# Side-chain changes in a minibinder against a MarR-type protein

The target was an HTH marR-type domain-containing protein from Opitutae.

Target sequence: MLGAPNLEDMHVMANSVRRVYNRLKHSTDLLHKDTGVSAPKRTLLMDLNRYGPQAVPALASARFISRQIIQTQVNDLAEMGYVVAKPNPGHKRSSLMSLTASGQTFVEHMIARENVFLQEIGWLPDAGELATCVKVLDAINTHLAASEADSGR

Starting binder sequence: SRSNRQFRAFLRAAIRDARRIQATGRPTAADFRRLLRRVERRARRITLAKDKEPLVPVIVFIIEVLIRRAARGRRTGKIIRLLLGLLEQDLRRY

All structures and outcomes described here were computed, not measured in an assay.

## 1. p.Asp90Leu + p.Arg93Ser

In binder helix 4, Asp90 and Arg93 hydrogen-bonded to target His109 and Thr105, respectively. Replacing both was predicted to be deleterious, and the starting design remained the template. The mutant could not be placed reliably on the target, perhaps because those bonds were lost, though neither change was isolated here.

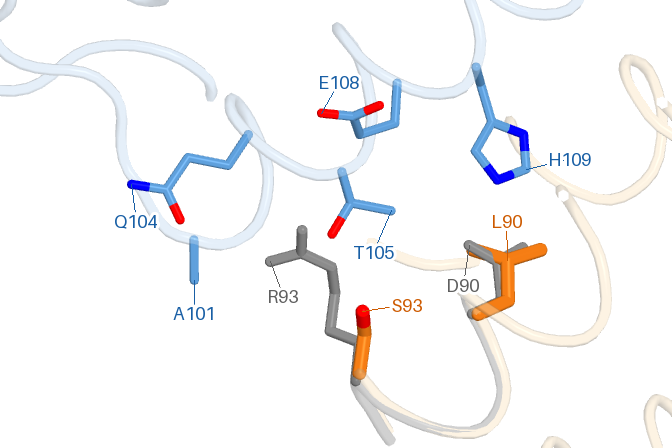
Changes p.Asp90Leu + p.Arg93Ser, overlaid on the earlier pose near target Thr105 and His109, with old side chains gray, new ones orange and target residues blue. Throughout, dashed lines are the polar contacts of just the one model drawn; the text goes by what most predictions agree on, which may be fewer bonds.

## 2. p.Leu86Asn

Binder Leu86, also in helix 4, packed against target His109 and Ala112. The predicted effect of asparagine was negative, and the template was kept. No dependable binding arrangement emerged; a polar amide probably could not reproduce leucine's snug nonpolar fit.

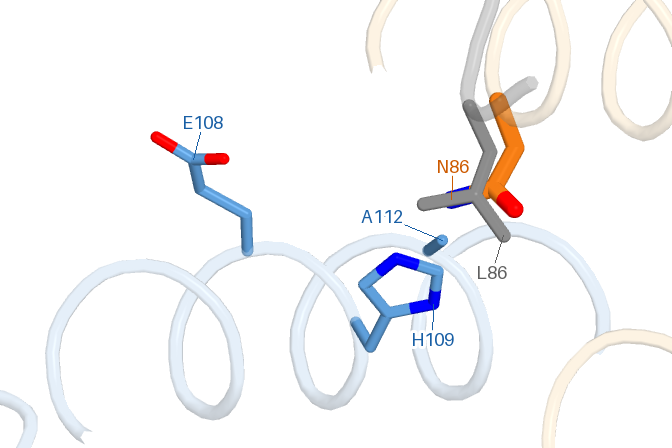
Change p.Leu86Asn beside target Glu108, His109 and Ala112.

## 3. p.Pro57Asp

Pro57, in binder helix 3, only grazed target Asp34 and Arg113. Aspartate was predicted to be neutral and was not adopted. It formed no persistent contact, so it apparently neither added nor cost much.

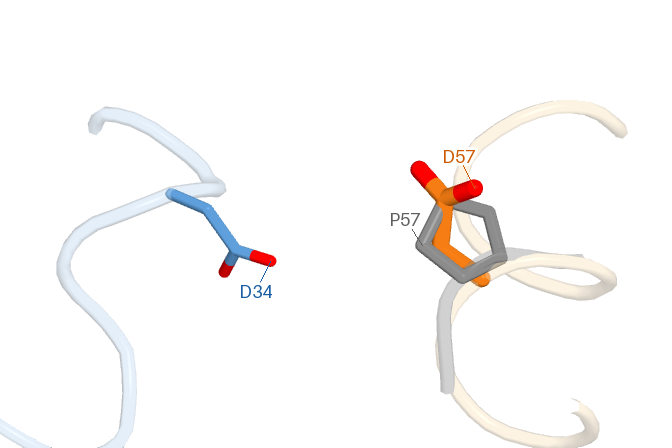
Change p.Pro57Asp near target Asp34.

## 4. p.Leu86Asn + p.Arg93Lys

This mutant replaced binder Leu86, which lay against target His109 and Ala112, and Arg93, which bonded to target Thr105. The pair was predicted to be deleterious and was discarded. Its placement was uncertain. Asn86 alone had done similar damage, so little could be learned about lysine.

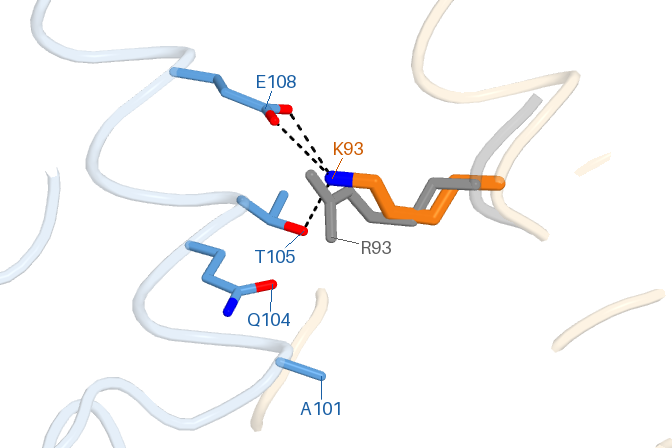
Change p.Arg93Lys near target Gln104, Thr105 and Glu108.

## 5. p.Lys78Ser

Lys78 of binder helix 4 brushed target Gln119. Serine proved neutral in the prediction, leaving the template unchanged. It hydrogen-bonded to Gln119, but binder Ile79 lost its packing on that residue and binder Leu82 left target Val116. Gain and losses may have cancelled.

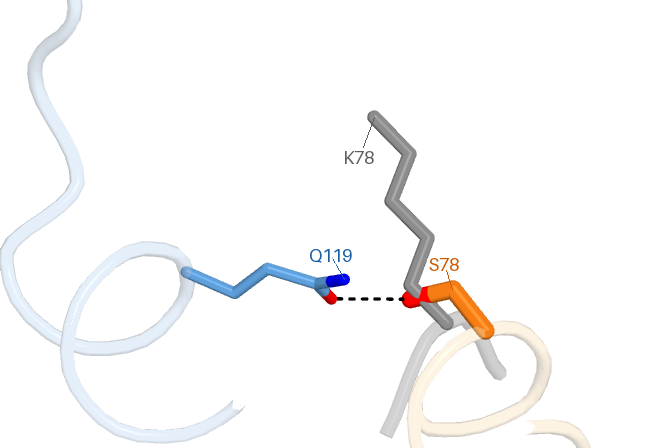
Change p.Lys78Ser beside target Gln119.

## 6. p.Ile79Val

The neighboring binder residue, Ile79, packed on target Val116 and Gln119. Shortening it to valine was predicted to be neutral and was not carried forward. Valine still reached Val116, suggesting that the Gln119 contact was dispensable.

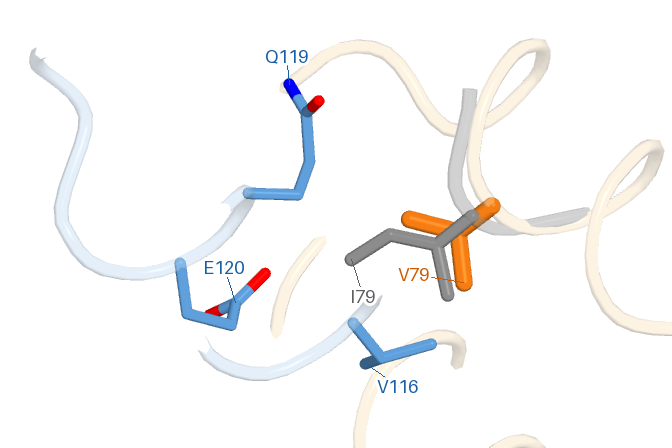
Change p.Ile79Val near target Val116, Gln119 and Glu120.

## 7. p.Pro54Gly

Pro54, in binder helix 3, rested on target Phe106. Glycine was predicted to be beneficial, and this mutant became the template. Gly54 only skimmed target His109, binder Leu55, Val65 and Leu86 each lost some packing, and binder Asp90 approached the like-charged target Glu108. These contacts did not explain the gain; removing the rigid ring may have let the helix settle differently.

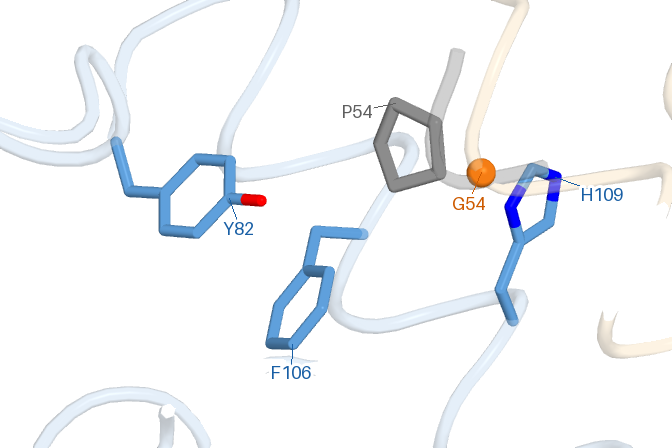
Change p.Pro54Gly near target Tyr82, Phe106 and His109.

## 8. p.Ile62Glu + p.Arg69Val

Further along binder helix 3, Ile62 packed on target Val116, and Arg69 formed a salt bridge with target Glu120. The predicted effect of changing both was strongly negative, so the template stood. No convincing complex was obtained. Placing a charge beside Val116, removing the salt bridge, or both could have been responsible.

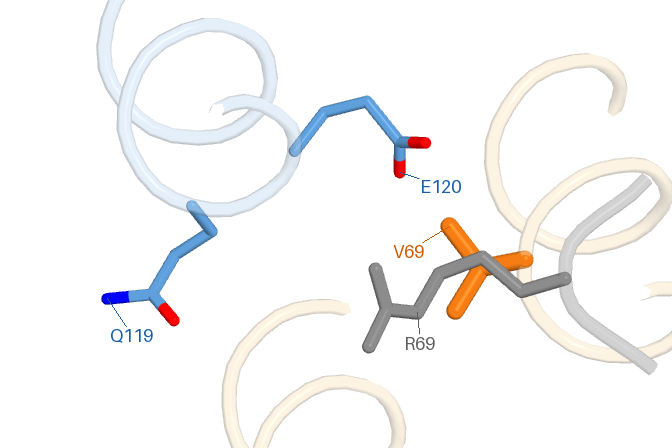
Change p.Arg69Val, overlaid on the earlier pose near target Gln119 and Glu120.

## 9. p.Pro57Ala

Binder Pro57 still made only glancing contact with target Asp34 and Arg113. On this template, alanine was predicted to be deleterious and was set aside. It kept just a light touch on Arg113, a difference too small to explain the result.

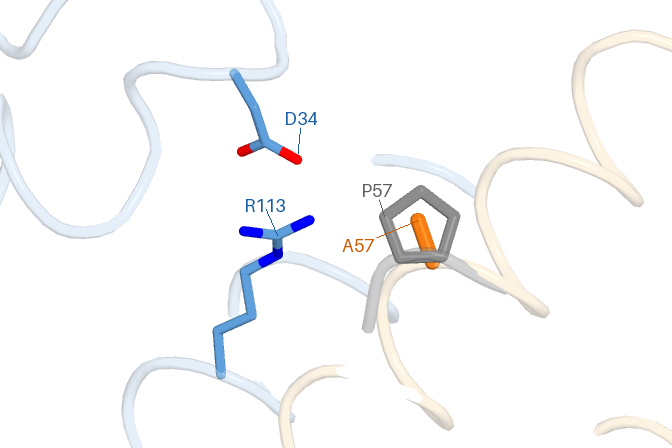
Change p.Pro57Ala near target Asp34 and Arg113.

## 10. p.Asp90Leu

Binder Asp90 hydrogen-bonded to target His109 while lying close to the negative charge of target Glu108. Leucine alone had a large negative predicted effect and was rejected. The binder no longer took up a well-defined position. Losing the hydrogen bond probably outweighed any relief from charge repulsion.

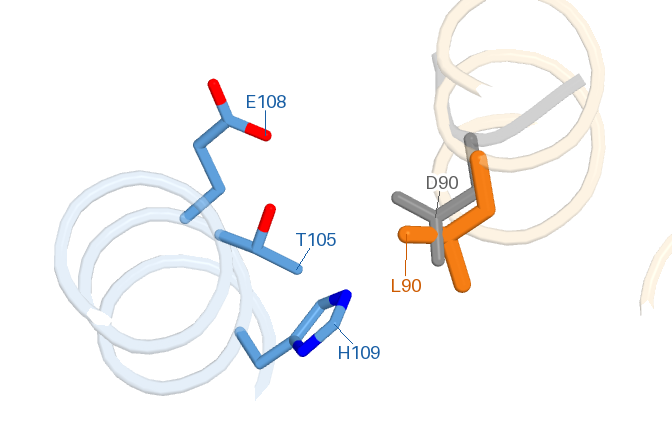
Change p.Asp90Leu near target Thr105, Glu108 and His109.

## 11. p.Asp90His

The same binder aspartate, partner of target His109, was next replaced by histidine. This change was predicted to be neutral, and the template retained Asp90. His90 preserved the hydrogen bond, although binder Gln89 stopped packing on target Glu108. The position seemed to need hydrogen bonding more than negative charge.

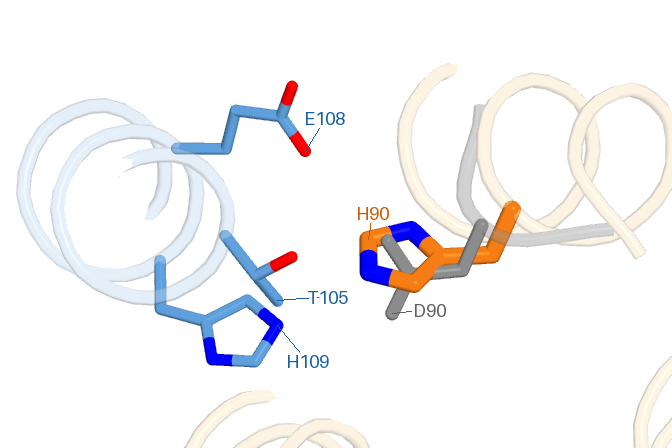
Change p.Asp90His near target Thr105, Glu108 and His109.

## 12. p.Leu11Val + p.Ile67Arg

Neither Leu11 in binder helix 1 nor Ile67 in helix 3 touched the target consistently. Together, the changes had a positive predicted effect, and both entered the template. The new residues also made no lasting target contact. Any benefit was presumably indirect, through the binder's own fold, and could not be assigned to either change.

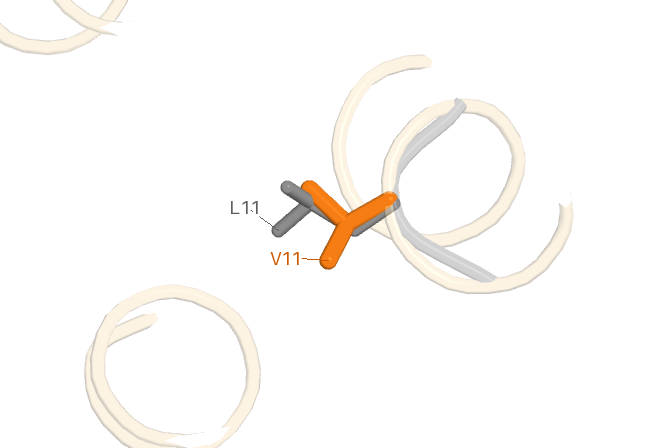
Change p.Leu11Val, with no target residue close enough to be drawn.

## 13. p.Pro57Ala

Alanine again replaced binder Pro57, which lightly touched target Asp34 and Arg113, now alongside Val11 and Arg67. Here it was predicted to be beneficial and joined the template.

Ala57 packed on target Asp34. Binder Lys50 gained a salt bridge to target Glu79 and packing on Met80, whose backbone hydrogen-bonded to that of binder Asp51. Meanwhile, binder Ile62 and Ile79 left target Val116, and binder Lys78 left target Gln119. The binder appeared to have shifted toward Met80. The contrast with mutant 9 suggested that this shift depended on the background sequence.

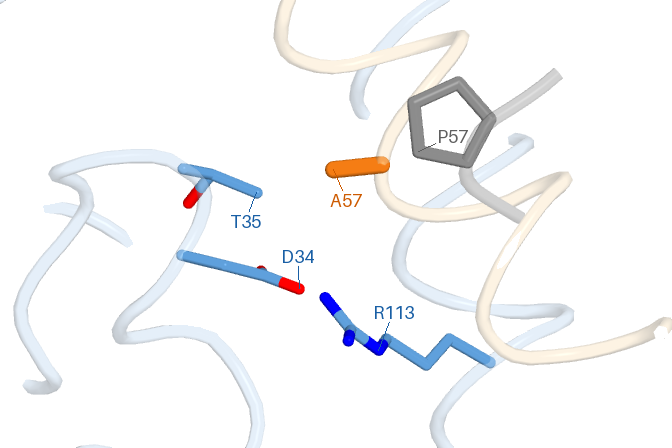
Change p.Pro57Ala near target Asp34, Thr35 and Arg113.

## 14. p.Leu86Phe

Binder Leu86, seated on target His109 and Ala112, was enlarged to phenylalanine. The mutant was predicted to be strongly deleterious and was dropped. The ring touched the same residues, but binder Lys50 lost its salt bridge to target Glu79, and binder Asp51 its backbone bond to target Met80. Other contacts formed, yet the extra bulk had probably displaced the binder.

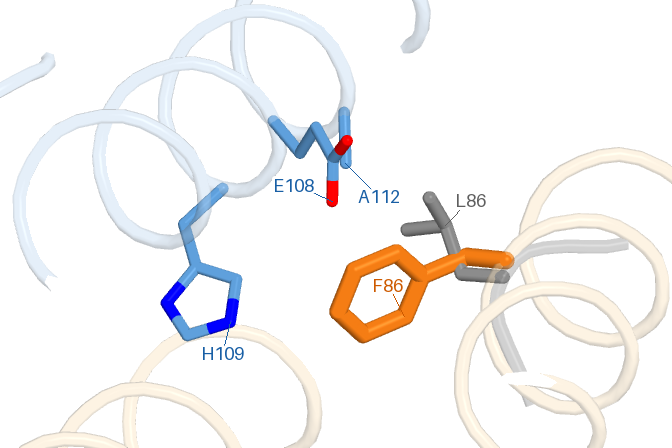
Change p.Leu86Phe near target Glu108, His109 and Ala112, with the old binder overlaid on the new pose.

## 15. p.Leu82Met + p.Leu86Asp

Both leucines of binder helix 4 packed on target Ala112, and Leu86 also met target His109. The predicted effect was sharply negative; the template was retained. The mutant could not be positioned with confidence. Aspartate at the nonpolar position 86 was the likelier cause, given the asparagine result, but methionine was not tested separately.

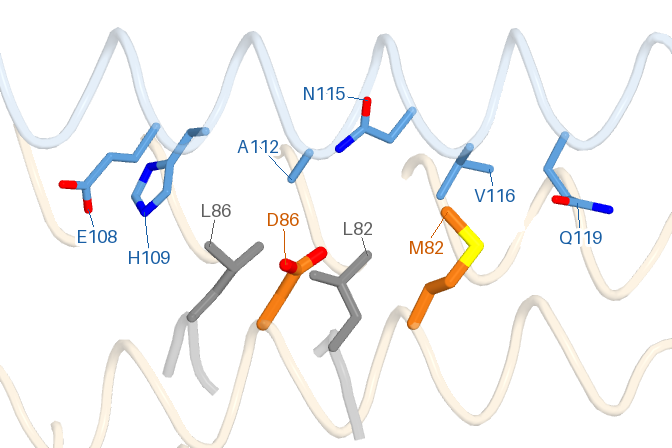
Changes p.Leu82Met + p.Leu86Asp near target His109, Ala112 and Val116.

## 16. p.Leu55Gly

Leu55, in binder helix 3, spanned target Thr105, Phe106 and His109. Glycine was predicted to be highly deleterious and was not kept. Only a faint His109 contact survived, and binder Lys50 and Asp51 lost interactions with target Glu79 and Met80. Renewed packing on target Val116 and Gln119 apparently could not replace this hydrophobic anchor.

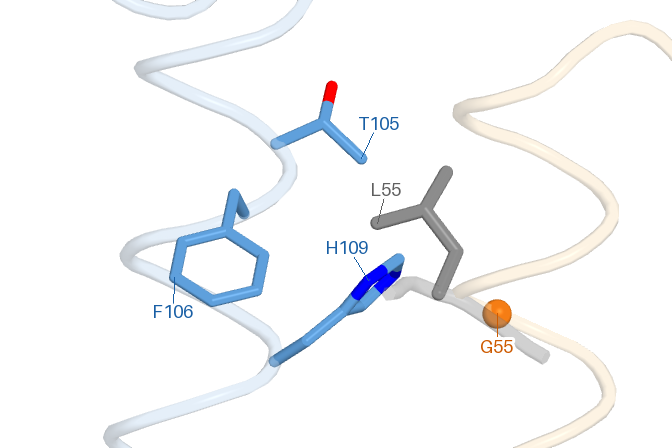
Change p.Leu55Gly near target Thr105, Phe106 and His109.

## 17. p.Val58Asn

One helical turn away, binder Val58 packed against target His109 and Arg113. Asparagine had a strongly negative predicted effect, and the template stayed. The amide hydrogen-bonded to both residues, while binder Asp51 lost its backbone bond to target Tyr82. The new bonds may not have repaid the cost of stripping water from a polar group.

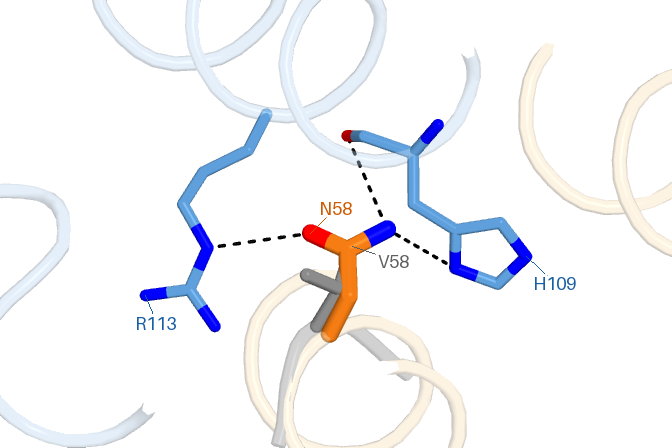
Change p.Val58Asn beside target His109 and Arg113.

## 18. p.Val58Thr

Threonine, similar in shape to valine, replaced binder Val58 against target His109 and Arg113. It was predicted to be severely deleterious and was not adopted. Thr58 kept both packing contacts and hydrogen-bonded to Arg113, but the bond from binder Asp51 to target Tyr82 again disappeared. The site thus seemed to favor a nonpolar side chain as well as a fitting shape.

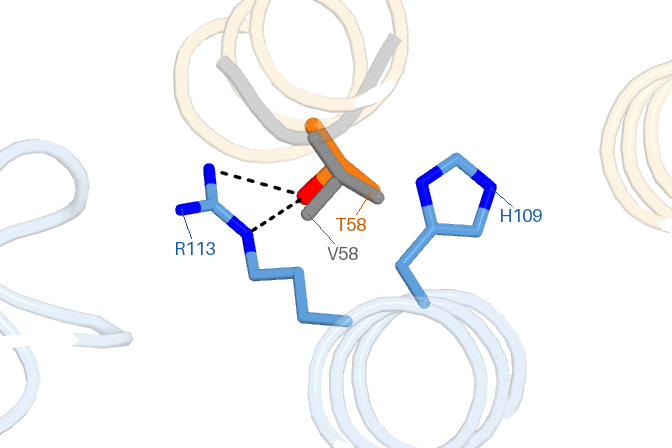
Change p.Val58Thr beside target His109 and Arg113.

## The final design and what the target favors

Mutant 13 was the best design, with a confidently modelled interface and a large predicted improvement over the start. It carried p.Leu11Val + p.Pro54Gly + p.Pro57Ala + p.Ile67Arg.

Final binder sequence: SRSNRQFRAFVRAAIRDARRIQATGRPTAADFRRLLRRVERRARRITLAKDKEGLVAVIVFIIEVLRRRAARGRRTGKIIRLLLGLLEQDLRRY

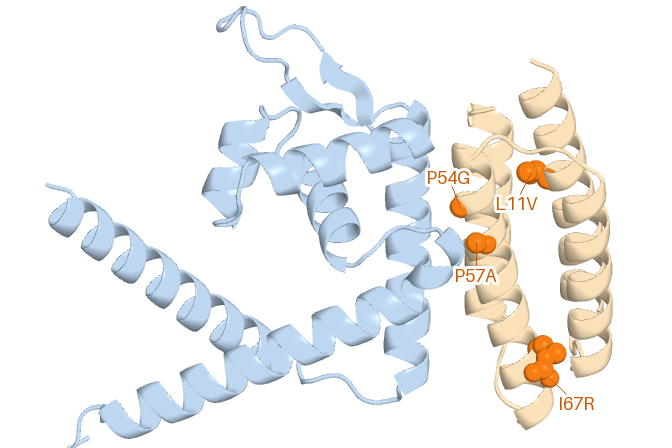
The final complex, with the target pale blue, the binder pale orange and side chains differing from the start as orange spheres.

The predictions favored aliphatic side chains at binder positions 55, 58 and 86, surrounding target His109. Binder Phe61 and Val65 extended this packing over target Val116, though neither was varied.

Polar contacts bordered that core. Binder position 90 favored a hydrogen-bonding partner for target His109, either aspartate or histidine. Binder Lys50, Arg69 and Arg93 formed salt bridges with target Glu79, Glu120 and Glu108, respectively, and binder Asp51 bonded to target Met80, Tyr82 and Ser102, although none was tested alone. Small residues were favored over proline at binder positions 54 and 57, the latter only with Val11 and Arg67 present.

The predictions argued against removing the binder's side chain at 55, making 58 or 86 polar, enlarging 86 to phenylalanine, or placing leucine at 90.